User: My target is an ABM domain-containing protein from Basidiomycota, possibly just one domain of it.

Target: MVYTIIVHLKAKDLDSAEKIAWKLVDAATVYRKDKEQLGWLVHRDPKDPLKFAIVERFVNEASQKYHLENPYWLTFDPYVIPLLDGPMDLTRWEELPVPEPNQDSFEAGQKAQ

Starting minibinder: GEELSEEEKAERLAEEIEENPDEFMENYEEYKEEKGVFVVWAAMRKFMARIPSDSELFDEFQQLYNKAAKEYANQ

Computed backbone of the complex, before any changes:
């Protein structure tokens, strides 16, 4: 089952926010290449320029080991953490299975006609 | 002689933390002086990955983790 980590961050100020935004994008280009990483997605709140979110999707819970083994955190955490207004808020989830759009659903609708 | 790598030291400390997290927290500065900021920081990272993120224990460790990250940045 796909395992998801959602992280919320808040910058101290606007200058810090721009540095965080740049660093988040850089981190995404590195972490998206990790083994069994399904997406490392970075977001900025459209109404509060200080707020960001990361969505990290793994093949399963055990897949996190490859992310934890990546040494990039040694450049990311020491850079980002001093720029934050408070700690990161981290939550862990199992992604509910949503079927891909498929021809079966489309064909089933046609057959009913 | 052969010494454990920093990563191996961090893993062993993370196991020690799991056995008695409060002992580590109460003696954090002593652990840091003995093992160095990197080892304690990496061990906390490994331990925090193994406990519920909505727990009080996670929140307490996150404060120490963030302190260590700032110390590492200032080296």
């Amino acid at each position: 089952m796909v395992y998801t980590i959602i992280v919320h961050l808040k910058a101290k100020d606007l200058d810090s926010a721009e540095k965080i935004a740049w660093k988040l994008v850089d981190a995404a280009t590195v972490y998206r290449k990790d083994k069994e990483q399904l997406g490392w997605l970075v977001h900025r709140d459209p109404k509060d320029p200080l707020k960001f979110a990361i969505v990290e999707r793994f093949v399963n819970e055990a897949s996190q080991k490859y992310h934890l083994e990546n040494p990039y955190w040694l450049t990311f955490d020491p850079y980002v953490i001093p720029l934050l207004d408070g700690p990161m808020d981290l939550t862990r989830w199992e992604e509910l299975p949503v079927p891909e759009p498929n021809q079966d659903s489309f064909e089933a609708g046609q057959k009913a006609q | 002689g052969e010494e454990l790598s920093e990563e191996e030291k961090a893993e062993r400390l993370a196991e020690e933390i799991e056995e008695n997290p409060d002992e580590f927290m109460e003696n954090y500065e002593e652990y840091k002086e003995e093992k160095g900021v990197f080892v304690v920081w990496a061990a906390m990272r490994k331990f925090m990955a193994r406990i519920p993120s909505d727990s009080e224990l996670f929140d307490e460790f996150q404060q120490l983790y963030n302190k260590a990250a700032k110390e590492y940045a200032n080296q």

Where does the binder sit?

Expert: The site spans helical target residues, including Leu68, Trp73, Leu74, Asp77, Pro78 and Ile81, and a loop and strand running from Pro87 to Arg92. The 75-residue binder faces it with helices 3 and 4 and the loop between them. All structures and binding outcomes here are computed, and none has been measured.

User: Does the binder stick better with Glu7 to Lys, Trp41 to Phe, Pro52 to Ser and Asn66 to Gln?

Expert: Yes, predicted binding improves, so this becomes the template, the design that further changes build on. On helix 3, Phe41 keeps the target's Trp73 and Pro78 but gives up Leu74. On helix 4, the longer Gln66 still meets target Ile81, reaches Pro87 and Met88, and hydrogen-bonds to the Met88 backbone. Loop residue Ser52 only grazes the target, and Lys7 makes no lasting contact. Elsewhere, binder Arg45 gains a salt bridge to target Asp77, while three hydrogen bonds to the target's strand disappear. No single change can take the credit.

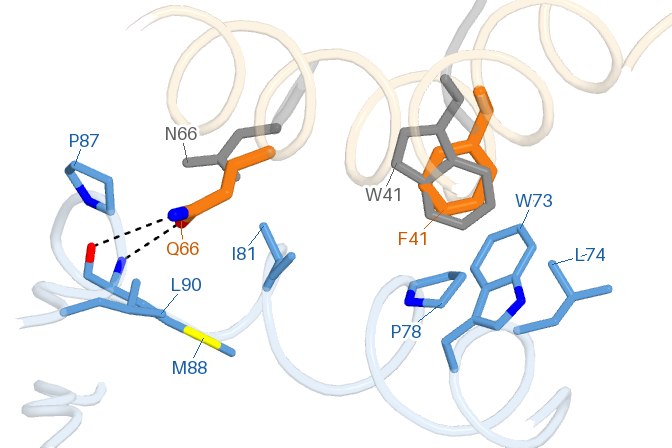
Trp41 to Phe and Asn66 to Gln near target Trp73, Pro78, Ile81 and Met88, with old side chains gray, new ones orange and target residues blue. Dashes in these pictures mark polar contacts in a single prediction; a bond that most other predictions lack is treated as absent in the text.

User: Would you keep or drop a design with Phe41 to Ala, Ala42 to Val, Gln62 to Leu and Gln66 to Tyr?

Expert: Drop it; predicted binding suffers badly. Ala41 loses nearly all the ring's packing against target Trp73 and Pro78, though Val42 still meets Trp73. Leu62 hardly reaches target Leu90, and Tyr66 keeps only target Ile81, without the backbone hydrogen bond. Thinner contact on both helices probably adds up.

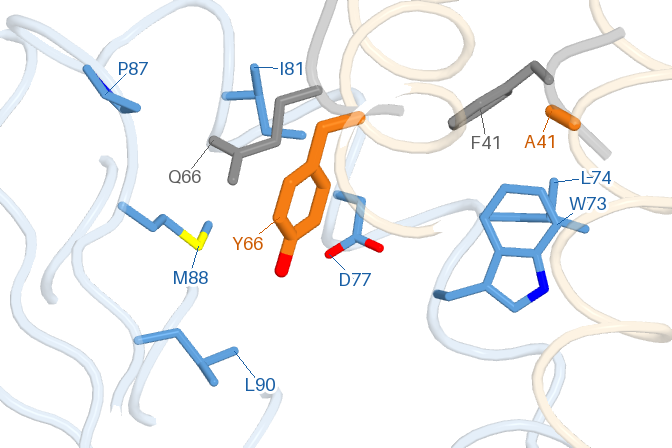
Gln66 to Tyr and Phe41 to Ala, with target Trp73, Ile81, Pro87 and Met88.

User: Gain, loss or no change from Arg45 to Asp, Asp59 to Glu, Lys70 to Arg and Tyr72 to Phe?

Expert: A large predicted loss, with no reliable placement of the binder. In the template, Arg45 on helix 3 lies against target Leu68 and Trp73, hydrogen-bonds to the Leu68 backbone and pairs with Asp77. A short, negative Asp could forfeit all that and repel Asp77, although the three helix 4 changes also alter contact residues.

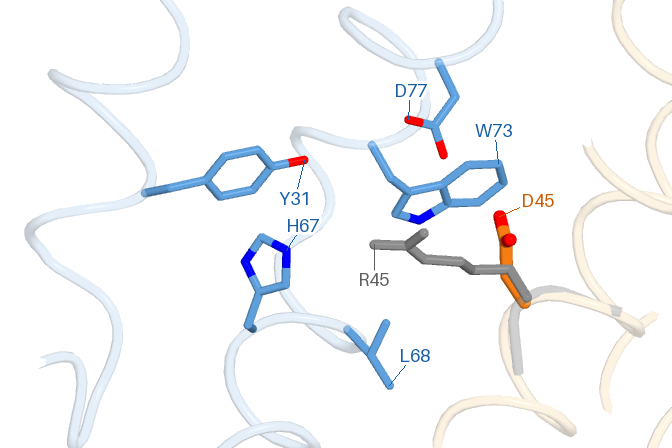
Arg45 to Asp laid onto the template's pose, with target Leu68, Trp73 and Asp77.

User: Are Phe41 to Trp, Arg45 to Lys, Ala49 to Gly and Tyr65 to Glu harmful or helpful?

Expert: Very harmful in the prediction, which yields no trustworthy complex. Trp41 was tolerated at the start, so suspicion falls on the others. Lys45 keeps the charge but lacks arginine's flat, hydrogen-bonding tip, Gly49 removes the methyl that met target Leu68, and Glu65 puts an acid where tyrosine hydrogen-bonded to target Asp77.

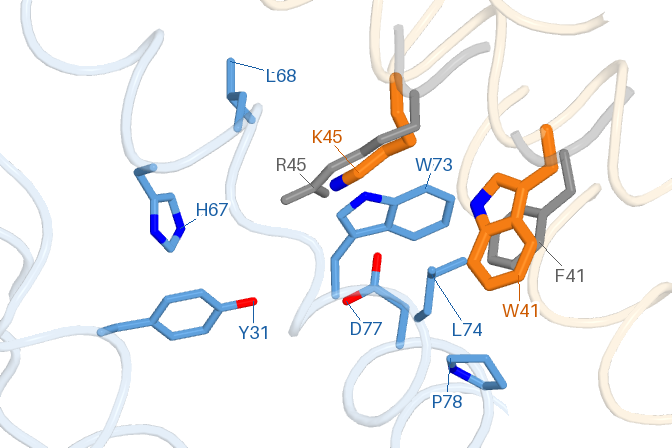
Arg45 to Lys and Phe41 to Trp, with target Leu68, Trp73, Asp77 and Pro78.

User: In the model, does Ala49 to Tyr tighten or loosen the complex?

Expert: It loosens the modelled complex. This helix 3 position keeps target Leu68 and adds packing and a hydrogen bond with His67. However, binder Ser55 and Asp59 lose target Arg92, and binder Phe58 trades target Leu68 for Leu90. Accommodating the ring may cost more than its new contacts return.

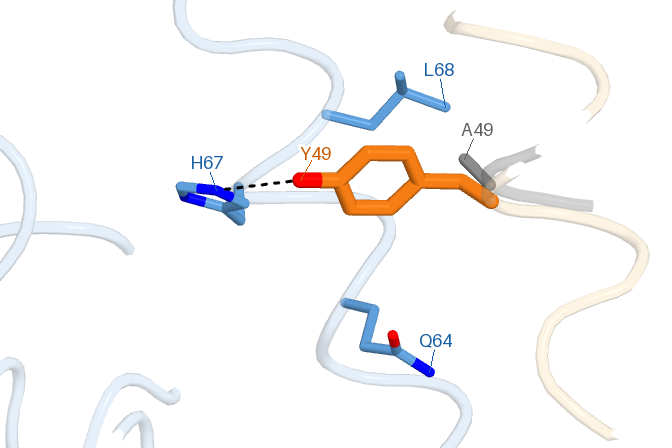
Ala49 to Tyr near target His67 and Leu68, with the old binder laid onto the new pose.

User: Do Met48 to Ser and Phe58 to Tyr make the binder stick better?

Expert: No, predicted binding worsens, and the binder shifts. Met48 only brushed target Leu68, while Phe58 rested against it. Now the Ser48 backbone hydrogen-bonds to target Arg92, and Tyr58 to the target's Leu90 backbone. Meanwhile, binder Arg45 loses its hydrogen bond and Asp59 its salt bridge, apparently a poor exchange.

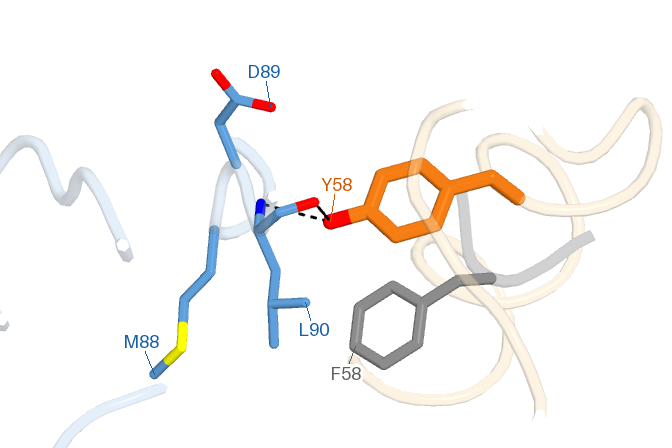
Phe58 to Tyr near target Met88, Asp89 and Leu90, with the old binder laid onto the new pose.

User: Keep or drop Phe41 to Ile, Arg45 to Val, Ala49 to Arg and Ser55 to Thr?

Expert: Drop them; computed binding is far worse, with no dependable structure to explain it. Plausibly, Ile and Val cannot replace the ring and long side chain that met target Trp73, and Arg49 crowds target Leu68. Val and Thr also tend to suit helices poorly.

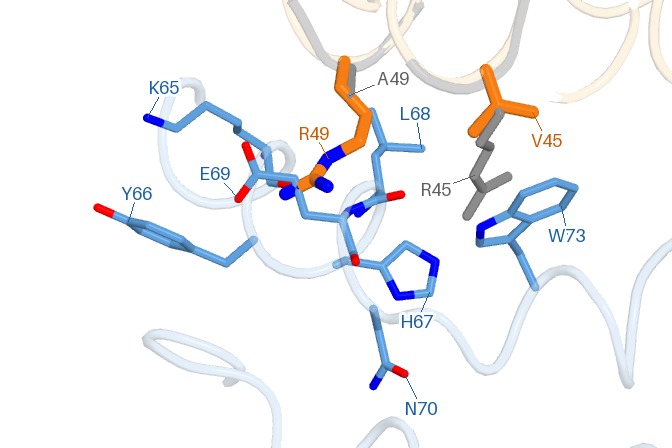
Ala49 to Arg and Arg45 to Val laid onto the template's pose, with target His67, Leu68 and Trp73.

User: Gain, loss or no change from Gln62 to Phe?

Expert: A predicted gain, and this becomes the template. Gln62, on helix 4, lay against target Leu90 alone, whereas Phe62 covers both Met88 and Leu90. This lone change earns the credit, probably because a nonpolar ring suits those two greasy side chains better than an amide does.

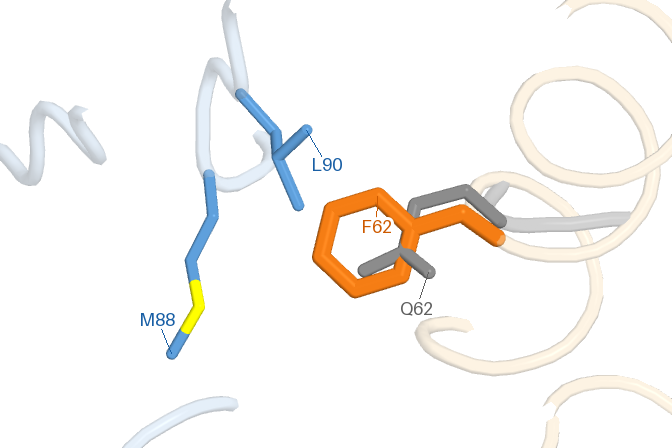
Gln62 to Phe, with target Met88 and Leu90.

User: Are Ala69 to Tyr and Lys70 to Tyr harmful or helpful?

Expert: They are predicted to be very harmful. On helix 4, Tyr69 extends beyond target Ile81 to Trp73, Asp77 and Pro78, while Tyr70 keeps target Pro82 but loses Ile81. Binder Phe41 and Gln66 also lose packing, suggesting that the added bulk displaces existing contacts.

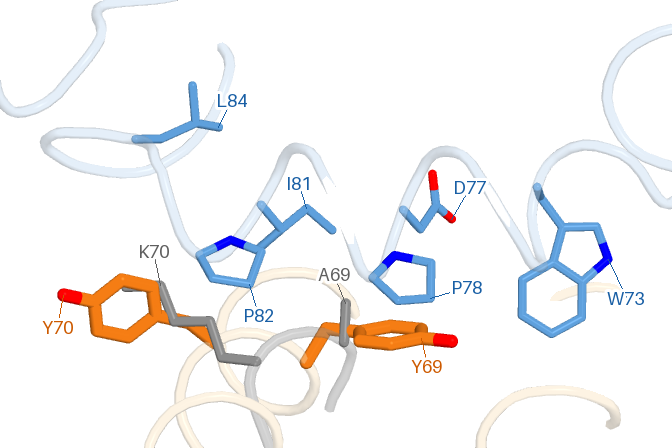
Ala69 to Tyr and Lys70 to Tyr, with target Trp73, Pro78, Ile81 and Pro82.

User: Do Arg45 to Asn and Phe58 to Tyr tighten or loosen the complex?

Expert: They loosen the modelled complex greatly, and the binder moves. Asn45 retains target Trp73 but loses Leu68 and the Asp77 salt bridge. Tyr58 also leaves target Leu68 and merely skims Leu90. Releasing Leu68 from both positions is a plausible cause.

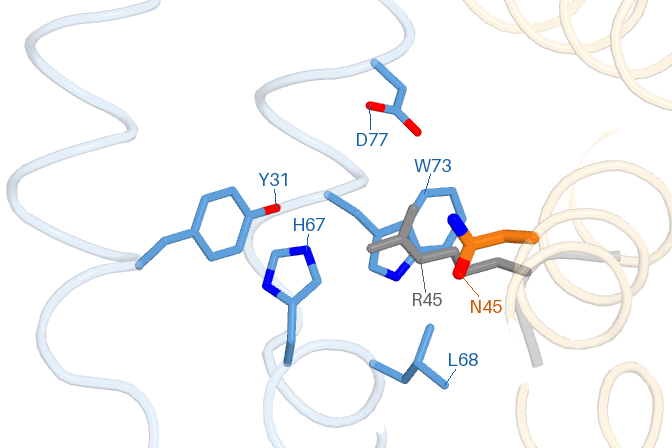
Arg45 to Asn, with target Leu68, Trp73 and Asp77.

User: Does binding improve with Asp59 to Trp and Tyr72 to Val?

Expert: No, it is expected to be far worse. Early in helix 4, Trp59 replaces the salt bridge to target Arg92 with packing against Leu90 and Arg92. Near the other end, the small Val72 loses target Leu74 and scarcely reaches Pro78. Either loss could matter, and new hydrogen bonds from the binder's loop do not compensate.

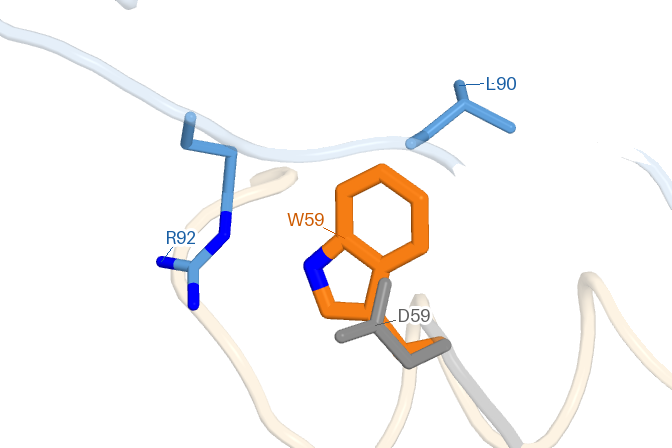
Asp59 to Trp, with target Leu90 and Arg92.

User: Would you keep or drop Arg45 to Tyr?

Expert: Either way; predicted binding stays about the same, and the template retains Arg. Tyr45 loses the salt bridge to target Asp77 but preserves the packing with Leu68 and Trp73 and the hydrogen bond to the Leu68 backbone. This suggests that those shared contacts matter more here than positive charge.

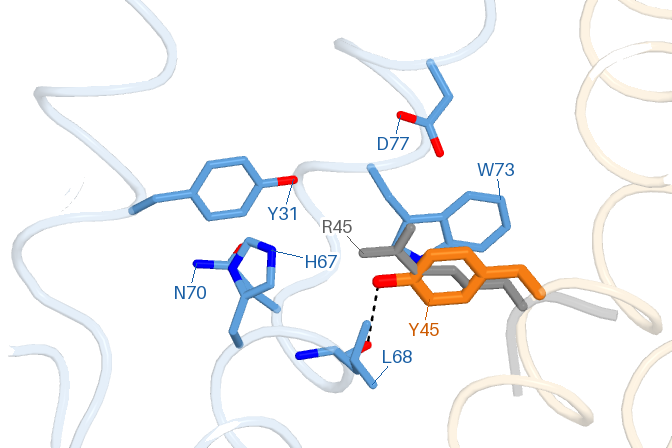
Arg45 to Tyr, with target Leu68, Trp73 and Asp77.

User: Gain, loss or no change from the binder's Ala73 to Ile?

Expert: A large predicted loss. Both side chains meet target Pro78 from the end of helix 4, so the contacts don't explain it. There may be too little room for a branched residue.

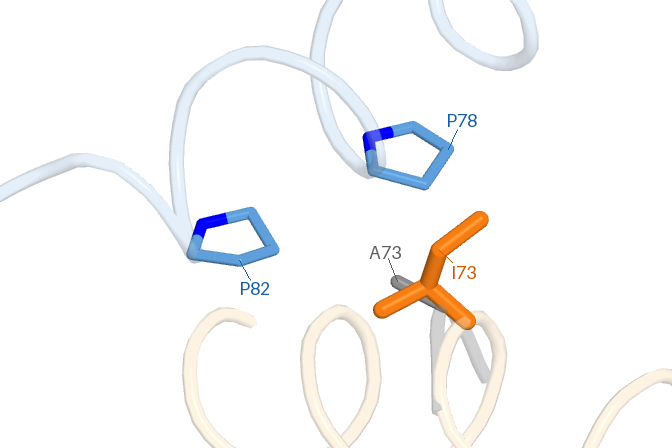
Ala73 to Ile, with target Pro78 and Pro82.

User: Are Asp59 to Ser, Gln66 to Leu, Ala69 to Thr and Lys70 to Tyr harmful or helpful?

Expert: Very harmful, by the prediction. Ser59 gives up the salt bridge to target Arg92, Leu66 cannot hydrogen-bond to the target's Met88 backbone, and Tyr70 loses target Ile81. Thr69 adds contact with target Asp77 and Pro78, but the lost polar interactions may outweigh it.

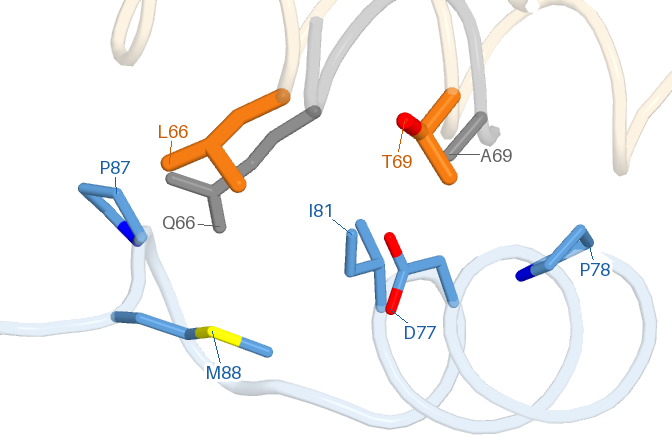
Gln66 to Leu and Ala69 to Thr, with target Asp77, Ile81, Pro87 and Met88.

User: Do Lys46 to Tyr and Ser55 to Tyr tighten or loosen the complex?

Expert: They tighten the modelled complex, and both enter the template. At the start of helix 4, Tyr55 keeps serine's contact with target Arg92 and adds packing and a hydrogen bond with Glu61. On helix 3, Lys46 had no stable contact, and Tyr46 only brushes target Trp73. Tyr55's longer reach looks the likelier cause, though neither change is tested alone.

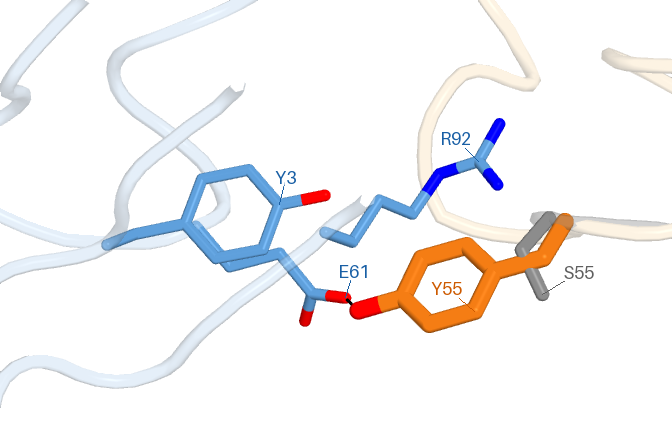
Ser55 to Tyr, with target Tyr3, Glu61 and Arg92.

User: Does Ala42 to Lys make the binder stick better?

Expert: No, predicted binding gets worse. Lys42, on helix 3, keeps target Trp73 and adds Leu74, but binder Phe38 loses that same leucine, and binder Phe58 and Gln66 also shed packing. A long, charged residue probably suits this nonpolar patch less well than alanine.

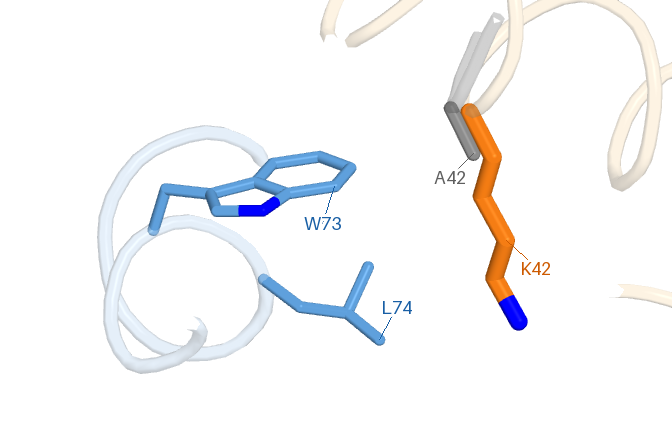
Ala42 to Lys, with target Trp73 and Leu74.

User: Keep or drop Arg45 to Leu, Met48 to His, Ser52 to Asn and Asp59 to Ser?

Expert: Drop them; predicted binding falls sharply, and the binder's position becomes uncertain. Met48 and Ser52 had little contact to lose. The likelier causes are Leu45, which cannot hydrogen-bond to the target's Leu68 backbone, and Ser59, which lacks the charge to pair with target Arg92.

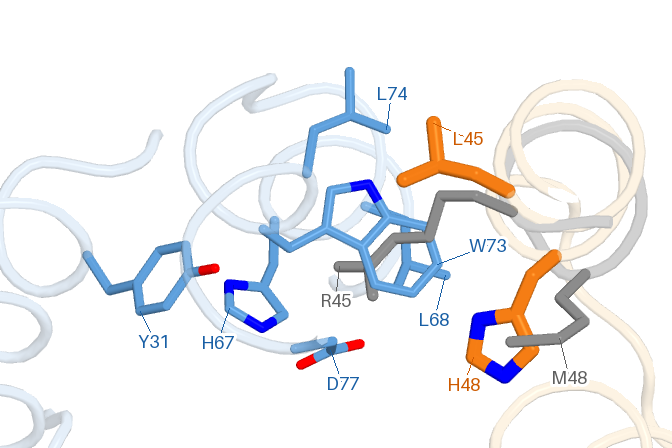
Arg45 to Leu and Met48 to His, with target Leu68, Trp73 and Asp77.

User: Which design is best overall?

Expert: The one carrying Glu7 to Lys, Trp41 to Phe, Lys46 to Tyr, Pro52 to Ser, Ser55 to Tyr, Gln62 to Phe and Asn66 to Gln. It is predicted to bind far better than the start, with a confidently modelled interface.

Final design: GEELSEKEKAERLAEEIEENPDEFMENYEEYKEEKGVFVVFAAMRYFMARISSDYELFDEFFQLYQKAAKEYANQ

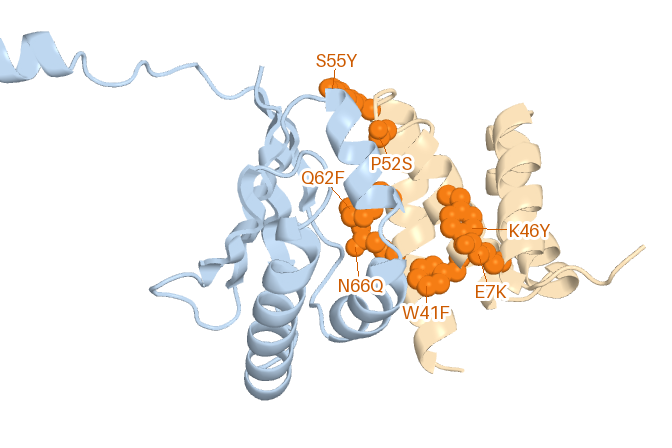
The whole final complex, with the target pale blue, the binder pale orange and side chains that differ from the start as orange spheres.

User: What does this target want from a binder?

Expert: The predictions favor aromatic rings on its nonpolar patches. Binder Phe38, Phe41 and Tyr72 together cover target Trp73, Leu74 and Pro78, Phe58 meets target Leu68, and Phe62, the one gain shown in isolation, covers target Met88 and Leu90.

Around these, they favor matched polar groups: Tyr55 with target Glu61, Asp59 with target Arg92, Tyr65 with target Asp77, and Gln66 with the target's Met88 backbone, though that evidence comes from combined changes. Binder position 45 appears to need a large side chain that both packs and hydrogen-bonds to the target's Leu68 backbone, as Arg and Tyr do.

They also favor keeping alanine at binder positions 42, 49 and 73, and less certainly 69. Avoid adding bulk there or stripping the polar pairs, since a side chain can gain contacts of its own while predicted binding falls.